# Interface replacements in an antibody Fv against TonB

Target, the energy transducer TonB from Sphingomonadaceae: MMKARHYYLSAIAALGALGIASPGQAADAAFEAKVVKLVTAFYSYPRSAELRQEEGRARVRIVIAGSGKPVSIELVESTGSQILDREAVRIPTKVGTYPAPPGGSAYTIIVPIRWKIS

Starting Fv: VH: QVQLQQPGADLVRPGVSVKLSCKASGYTFTDDEMNWVKQRPGQGLEWIGMIDPKKGRVRLSQKFKDKATLTVDKSSSTAYMQLSSPTSEDSAVYYCARMDDETLLLDYWGQGTLVTVSA VL: DIVLTQSPASLTVSLGQRATISCRASKSLVEDGNNYLEWYQQKPGQPPKLLIYRASILASGIPARFSGSGSRTDFTLTINPVEADDVATYYCQQSLRLPLTFGGGTKLEIK

The two are predicted to dock like this:
């Protein structure tokens, strides 16, 4: 049976009404999509949270060095569950090495991770 | 002393919904999820679903999503399961079972209600 | 859903002998170093009674002649020595994921 799981992509800067065409923004969006895909592959619902029907949304800040090595992984929005908050940090940690960011310098992305029952 | 009290039997006409009760005592009702389990005569056990009595949140197995409705009455410490549109396939013993929040085990069970759906 | 397959479906042993009941899961029942498999005893007209949890831990009040072993996907309930009071049907159950699922049961009879 499929568990209720959701991932939410965040943190893309708006380029709206200024009319700015940006190849750098296309590269950033492509890189961020790859990061989200890698994080999503390690999504899991911890047993004790599922059985207690705990849910929530975390936001996790990931800083990725130019080499693709994660420099930091920090919880910036709690789910309200200690178990889910721990998993929120563990999921991006399981990725290991990320793709190298565009531009060759450290890159910060905020990834939302959502656990939902039903 | 934890106890889950269920009526021993219920005779039900086909198509007439039935609401089964499970009255809890000996613990704080809202601390632990209440589970429901079906057992047809001579057959094994099937988990129907669970309800969190504090928030009313329900999880049902897919097989029972259109068959069972789980509710609670906090003031009487009673869990309910309603069977919609009963057929002969719903004739079974139905148990309530407490899932202890710390251990996540089904540690106390009611005696079960035998539901017989008459032809 | 995680499928649990018990064998044998029925078992006849003499008093004082060893009874061994097998449960196989369709996927590993391990999370964080624990095997989330329970064993229950059910006598006719009674609800199931918890015997063993997390594959090998005796529930409160259960005699030491009951034991559980195994890991990941393969689990065993052992009753040694078998006593007259042990005539019952035995079920394994996984508590790793919802929906909770049960094995098909093993009926123990005494010769």
């Amino acid at each position: 049976m499929m568990k209720a799981r959701h991932y939410y992509l965040s943190a893309i800067a708006a380029l709206g009404a200024l009319g700015i065409a940006s190849p750098g923004q296309a590269a950033d969006a492509a890189f961020e999509a790859k990061v989200v895909k890698l994080v999503t592959a390690f999504y899991s619902y911890p047993r004790s949270a599922e059985l207690r029907q705990e849910e929530g949304r975390a936001r996790v800040r990931i800083v990725i060095a130019g080499s693709g090595k994660p420099v930091s992984i920090e919880l910036v929005e709690s789910t309200g569950s200690q178990i889910l908050d721990r998993e929120a940090v563990r999921i991006p940690t399981k990725v290991g090495t990320y793709p190298a960011p565009p531009g060759g310098s450290a890159y910060t992305i905020i990834v939302p991770i959502r656990w939902k029952i039903s | 002393q934890v106890q889950l009290q269920q009526p021993g039997a219920d005779l039900v006409r086909p198509g007439v919904s039935v609401k089964l009760s499970c009255k809890a005592s000996g613990y704080t009702f809202t601390d632990d999820e209440m589970n429901w389990v079906k057992q047809r005569p001579g057959q094994g056990l099937e988990w129907i679903g669970m309800i969190d009595p504090k928030k009313g949140r329900v999880r049902l197995s897919q097989k029972f999503k259109d068959k069972a409705t789980l509710t609670v009455d906090k003031s009487s410490s009673t869990a309910y399961m309603q069977l919609s549109s009963p057929t002969s396939e719903d004739s079974a013993v139905y148990y309530c079972a407490r899932m202890d929040d710390e251990t996540l085990l089904l540690d106390y069970w009611g005696q079960g209600t035998l539901v017989t759906v008459s032809a | 859903d995680i499928v649990l397959t018990q064998s044998p479906a029925s078992l006849t042993v003499s008093l004082g002998q060893r009874a061994t009941i097998s449960c196989r899961a369709s996927k590993s029942l391990v999370e964080d170093g624990n095997n989330y498999l329970e064993w229950y005893q059910q006598k006719p007209g009674q609800p199931p009674k918890l015997l063993i949890y997390r594959a090998s831990i005796l529930a409160s009040g259960i005699p030491a002649r009951f034991s559980g072993s195994g890991s990941r996907t393969d689990f065993t309930l052992t009753i040694n020595p078998v006593e007259a009071d042990d005539v019952a049907t035995y079920y394994c159950q996984q508590s790793l994921r919802l929906p909770l699922t049960f094995g098909g049961g093993t009926k123990l009879e005494i010769k």

The site centred on a helical stretch of the target (R47, S48, E50, L51, R52), flanked by loop residues including Y45, Q53 and E55. Target residues carry no prefix here. Binder residues carry H: or L: for the heavy or light chain, each numbered sequentially. All structures and outcomes came from computational prediction, not from an assay.

## L:S95D

Carrying L:S95D, the binder was predicted to bind like the starting design. In CDR-L3, aspartate kept serine's backbone hydrogen bond to R47 and exchanged its side-chain hydrogen bond for a salt bridge. The cost of desolvating the new charge may have offset the attraction. Serine stayed.

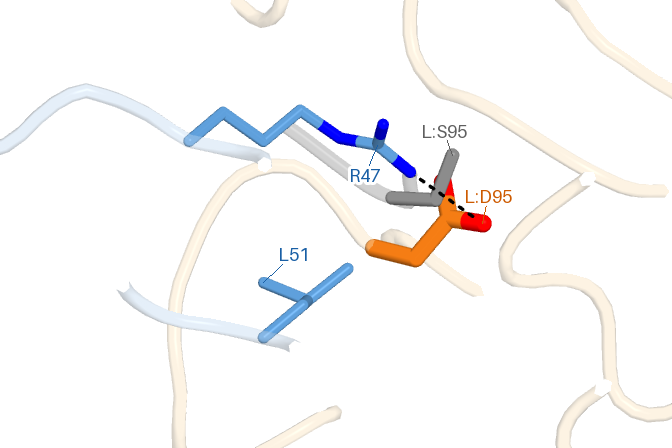
L:S95D beside R47 and L51, with the old side chain gray, the new one orange and target residues blue. In every panel, a dashed line is a polar contact in that particular model; the description keeps to bonds found in a majority of the models.

## L:L96V

The expected effect of L:L96V on affinity was negligible. Leucine and valine both only grazed R47, E50 and L51, so shortening this side chain probably sacrificed little packing. The candidate was set aside.

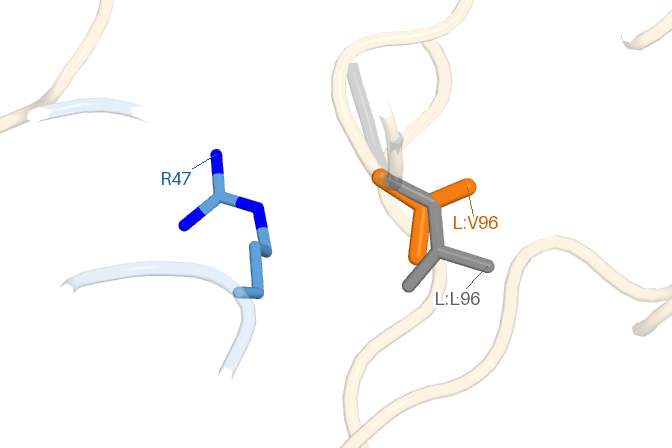
L:L96V beside R47.

## H:R59K, L:S95I and L:L98Y

For H:R59K, L:S95I and L:L98Y together, predicted binding deteriorated sharply. Previously, H:R59 had formed a salt bridge with E50, L:S95 had hydrogen-bonded to R47, and L:L98 had rested against E50 and L51. The candidate could not be placed reliably, leaving its contacts unknown. A lost hydroxyl or added bulk could have contributed.

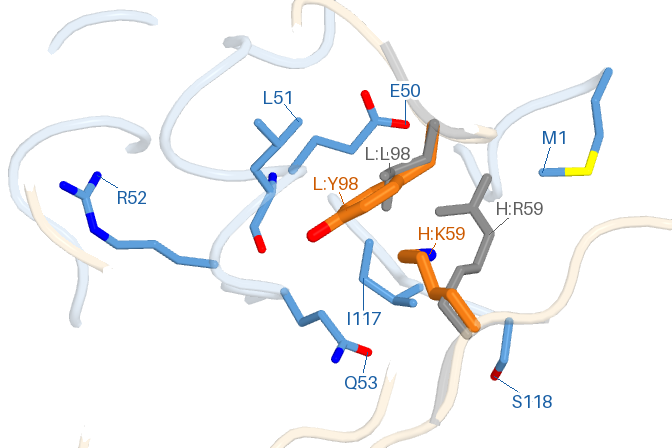
H:R59K and L:L98Y overlaid on the earlier pose, near E50, L51 and Q53.

## H:L104R, L:R97S and L:P99A

When H:L104R, L:R97S and L:P99A went into the binder, predicted affinity fell steeply. H:L104 in CDR-H3 had nestled against R47, S48, L51 and R52. L:R97 had bonded to the Y45 backbone and paired with E50, while L:P99 had made no consistent contact. No dependable complex emerged. Adding positive charge near target arginines and removing it near E50 were both plausible liabilities.

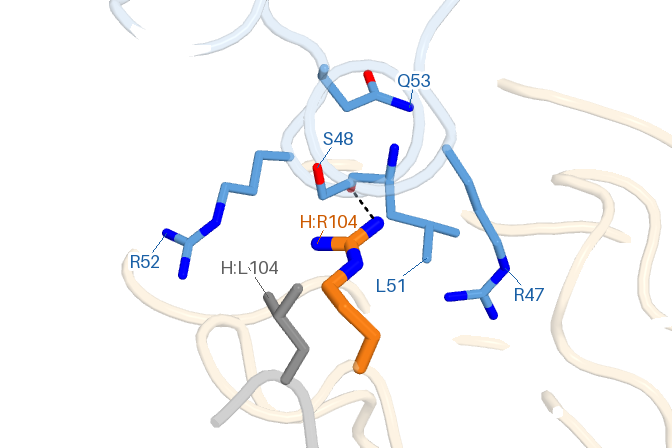
H:L104R among R47, S48, L51, R52 and Q53.

## H:R57K, H:L104M and L:L96F

With H:R57K, H:L104M and L:L96F, computed affinity dropped far below that of the best design so far. H:R57 had engaged Q53 and E55, H:L104 had covered the helix, and L:L96 had been peripheral. The new arrangement was uncertain. Flexible methionine or bulky phenylalanine might have disturbed the fit, but neither was tested alone.

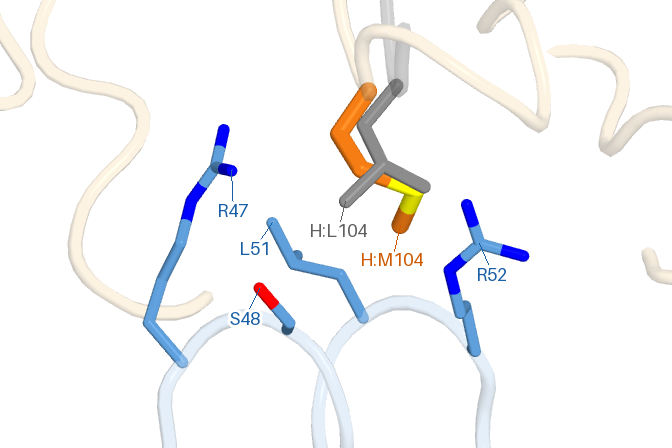
H:L104M among R47, S48, L51 and R52.

## L:R97E

Carrying L:R97E, the binder was predicted to bind far worse than the best design so far. Arginine had supplied a hydrogen bond to the Y45 backbone and a salt bridge to E50. Although no trustworthy pose remained, the chemistry suggested a cause: glutamate could not donate that hydrogen bond and would repel E50.

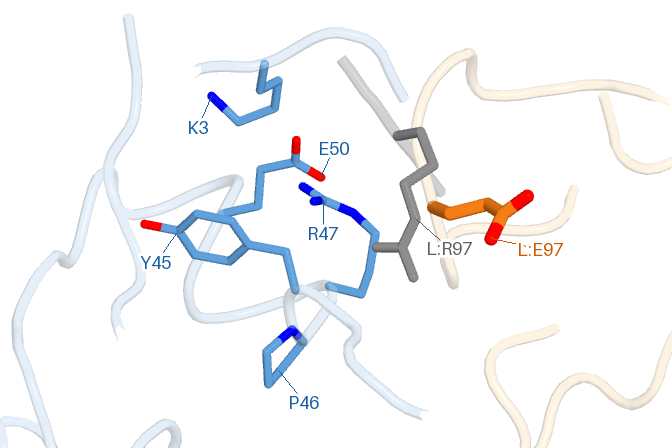
L:R97E near Y45, P46, R47 and E50.

## H:L104V and L:E31D

The modelled effect of H:L104V with L:E31D on affinity was strongly detrimental. H:L104 had lain against the helix, while L:E31 in CDR-L1 had touched R47 and hydrogen-bonded to its backbone. Both replacements preserved chemical character but shortened the side chain. Reach may therefore have mattered, though no reliable structure was available to confirm it.

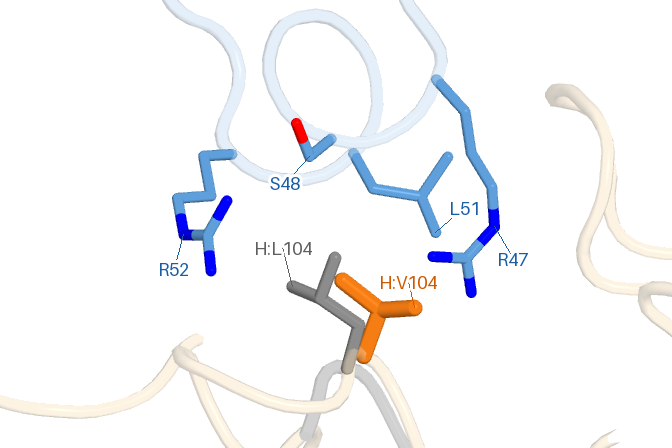
H:L104V overlaid on the earlier pose, with R47, S48, L51 and R52.

## H:I51T, L:E31V and L:R97Y

For H:I51T, L:E31V and L:R97Y, predicted binding worsened greatly, and the new contacts were unresolved. H:I51 had only brushed Q53, making the light-chain changes likelier causes. Valine could not reproduce glutamate's hydrogen bond to the R47 backbone, and tyrosine lacked the charge to pair with E50.

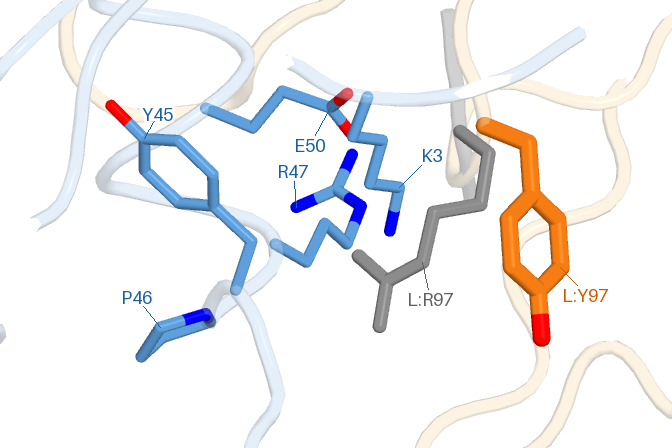
L:R97Y overlaid on the earlier pose, near Y45, R47 and E50.

## L:L98Y

When L:L98Y went in alone, predicted affinity fell sharply, leaving no convincing pose. Leucine had fitted against E50 and L51, where a larger, rigid ring probably lacked room. This replacement could by itself have accounted for the earlier loss alongside H:R59K and L:S95I. The starting design remained the best design so far.

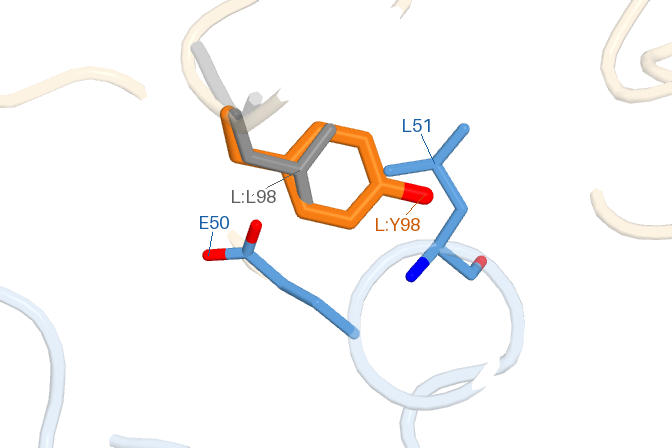
L:L98Y overlaid on the earlier pose, beside E50 and L51.

## H:R57K and H:V58H

With H:R57K and H:V58H, predicted affinity rose. In CDR-H2, lysine preserved arginine's backbone-mediated hydrogen bonds with Q53 and its salt bridge to E55, but packed less against those residues. Histidine, like valine, scarcely reached Q53. These contacts did not explain the gain. Both replacements were carried forward.

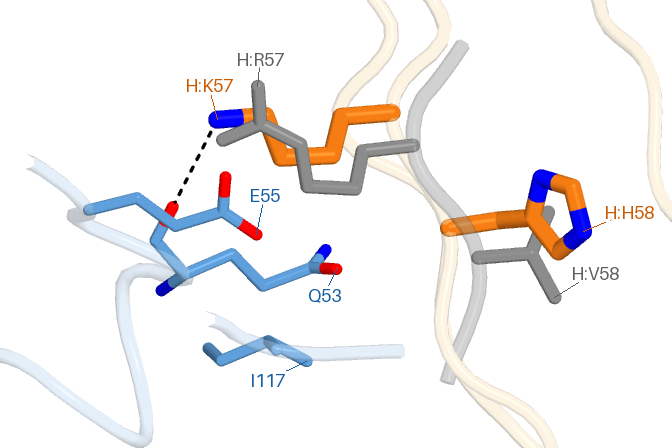
H:R57K and H:V58H near Q53, E55 and I117.

## H:H58F, L:L96I and L:R97F

Carrying H:H58F, L:L96I and L:R97F, the binder was predicted to bind much worse than the best design so far, and its placement became uncertain. H:H58 and L:L96 had been marginal contacts, whereas L:R97 had held Y45 and E50 through polar interactions unavailable to phenylalanine. Losing that arginine was the likeliest cause, consistent with every other candidate that removed it.

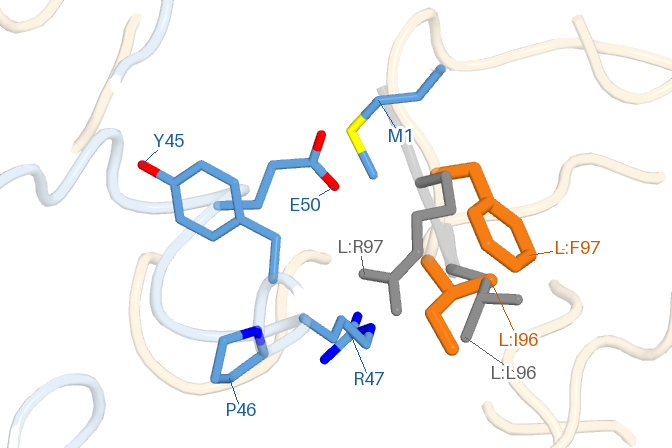
L:R97F and L:L96I overlaid on the earlier pose, near Y45, R47 and E50.

## H:E33Q, H:H58V and L:L96V

The computed effect of H:E33Q, H:H58V and L:L96V on affinity was beneficial. In CDR-H1, glutamate had leaned against R52 and Q53 and hydrogen-bonded to Q53. Glutamine kept that bond and added another to the L51 backbone, plausibly because its amide could donate to a carbonyl.

The restored H:V58 and the new L:V96 remained at the fringe. The contacts thus pointed to H:E33Q, although its contribution was not isolated. All three replacements were kept.

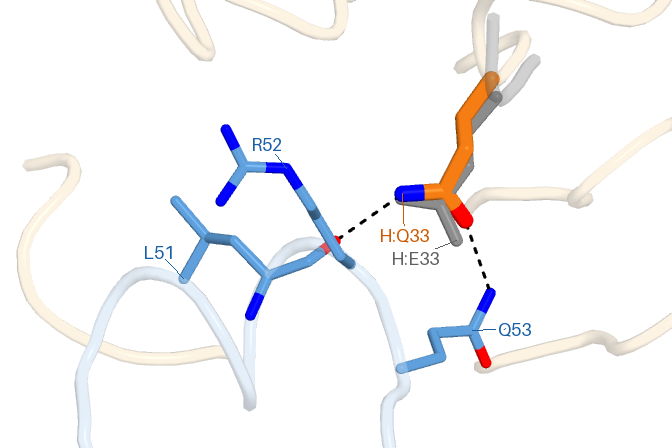
H:E33Q beside L51, R52 and Q53.

## H:K57R

For the reversion H:K57R, predicted binding held steady. Arginine retained the hydrogen bonds and packing with Q53, but lay against E55 without lysine's salt bridge. That bridge appeared dispensable in this background, which also cautioned against crediting the earlier gain to lysine alone. H:K57 stayed.

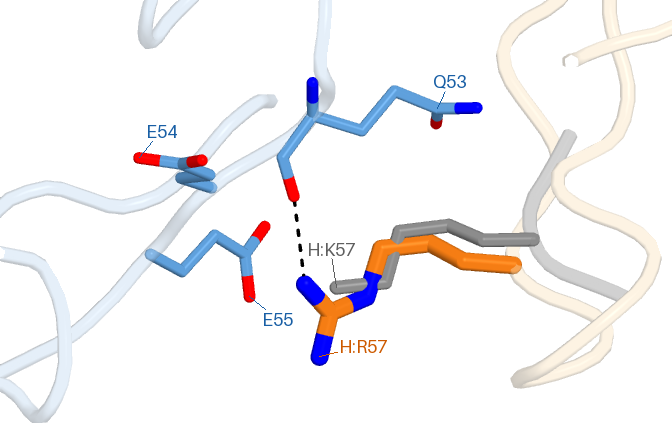
H:K57R beside Q53, E54 and E55.

## H:R59T

When H:R59T went into the binder, predicted affinity rose. In the best design so far, H:R59 no longer paired with E50 and instead rested against I117 in a target loop. Threonine kept that contact and added backbone and side-chain hydrogen bonds to Q53. A compact hydroxyl-bearing residue apparently suited this space better than a long, charged one. The replacement was carried forward.

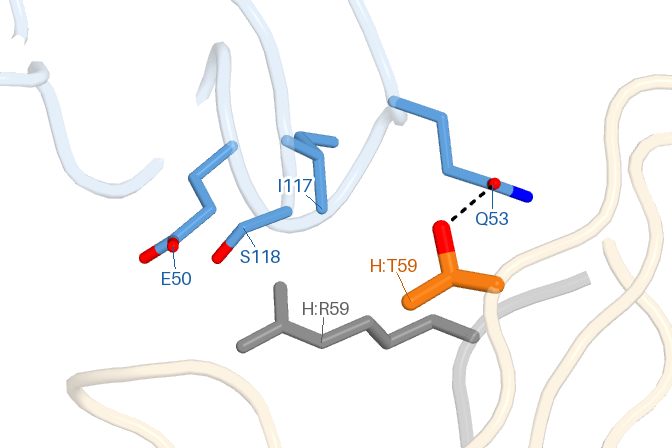
H:R59T near E50, Q53, I117 and S118.

## L:S95G and L:L98D

With L:S95G and L:L98D, modelled affinity fell steeply, and no reliable pose was found. Glycine removed the hydroxyl that had bonded to R47. Aspartate replaced the leucine lying against E50 and L51, probably sacrificing hydrophobic packing and repelling E50. The two effects could not be separated, and neither replacement was kept.

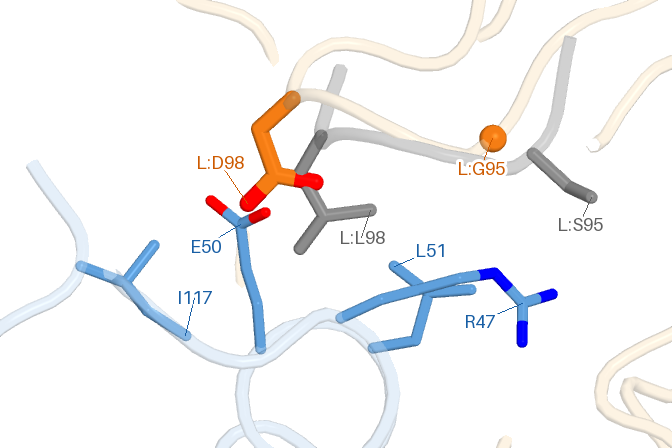
L:L98D and L:S95G overlaid on the earlier pose, near R47, E50 and L51.

## The resulting design

The best design overall: VH: QVQLQQPGADLVRPGVSVKLSCKASGYTFTDDQMNWVKQRPGQGLEWIGMIDPKKGKVTLSQKFKDKATLTVDKSSSTAYMQLSSPTSEDSAVYYCARMDDETLLLDYWGQGTLVTVSA VL: DIVLTQSPASLTVSLGQRATISCRASKSLVEDGNNYLEWYQQKPGQPPKLLIYRASILASGIPARFSGSGSRTDFTLTINPVEADDVATYYCQQSVRLPLTFGGGTKLEIK

It differed from the start by H:E33Q, H:R57K, H:R59T and L:L96V. It was predicted to bind far better, with a confidently modelled interface.

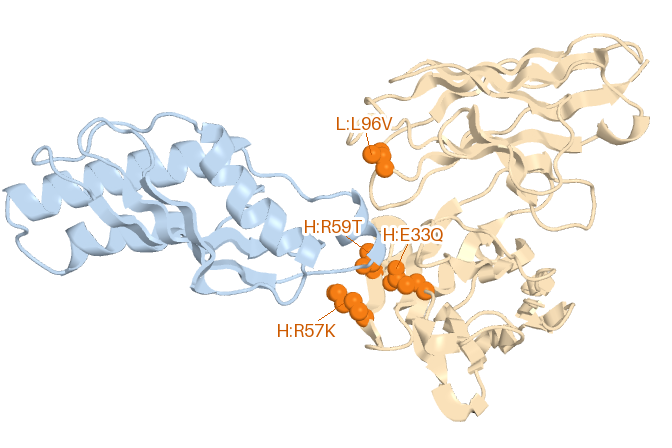
The whole complex, with the target pale blue, the binder pale orange and side chains differing from the start as orange spheres.

## What the target wanted from a binder

Around Q53, the predictions favored neutral hydrogen-bonding side chains: glutamine at H:33, which also reached the L51 backbone, and threonine at H:59, the only replacement shown to help alone. H:M50 supplied packing against Q53, and either lysine or arginine served at H:57, beside E55.

Along the helix, they favored leucines at H:104 and L:98 against L51, with complementary charges nearby: L:R97 for E50, and H:D101, never varied, for R52. R47 was held by L:E31, L:Y36 and a small polar residue at L:95, either serine or aspartate.

The clearest things to avoid were charge reversal at L:97 and tyrosine at L:98, each sufficient for a large predicted loss. Other replacements of L:R97 or L:L98, and all those tried at H:L104 or L:E31, also accompanied large losses, but were tested only in combination.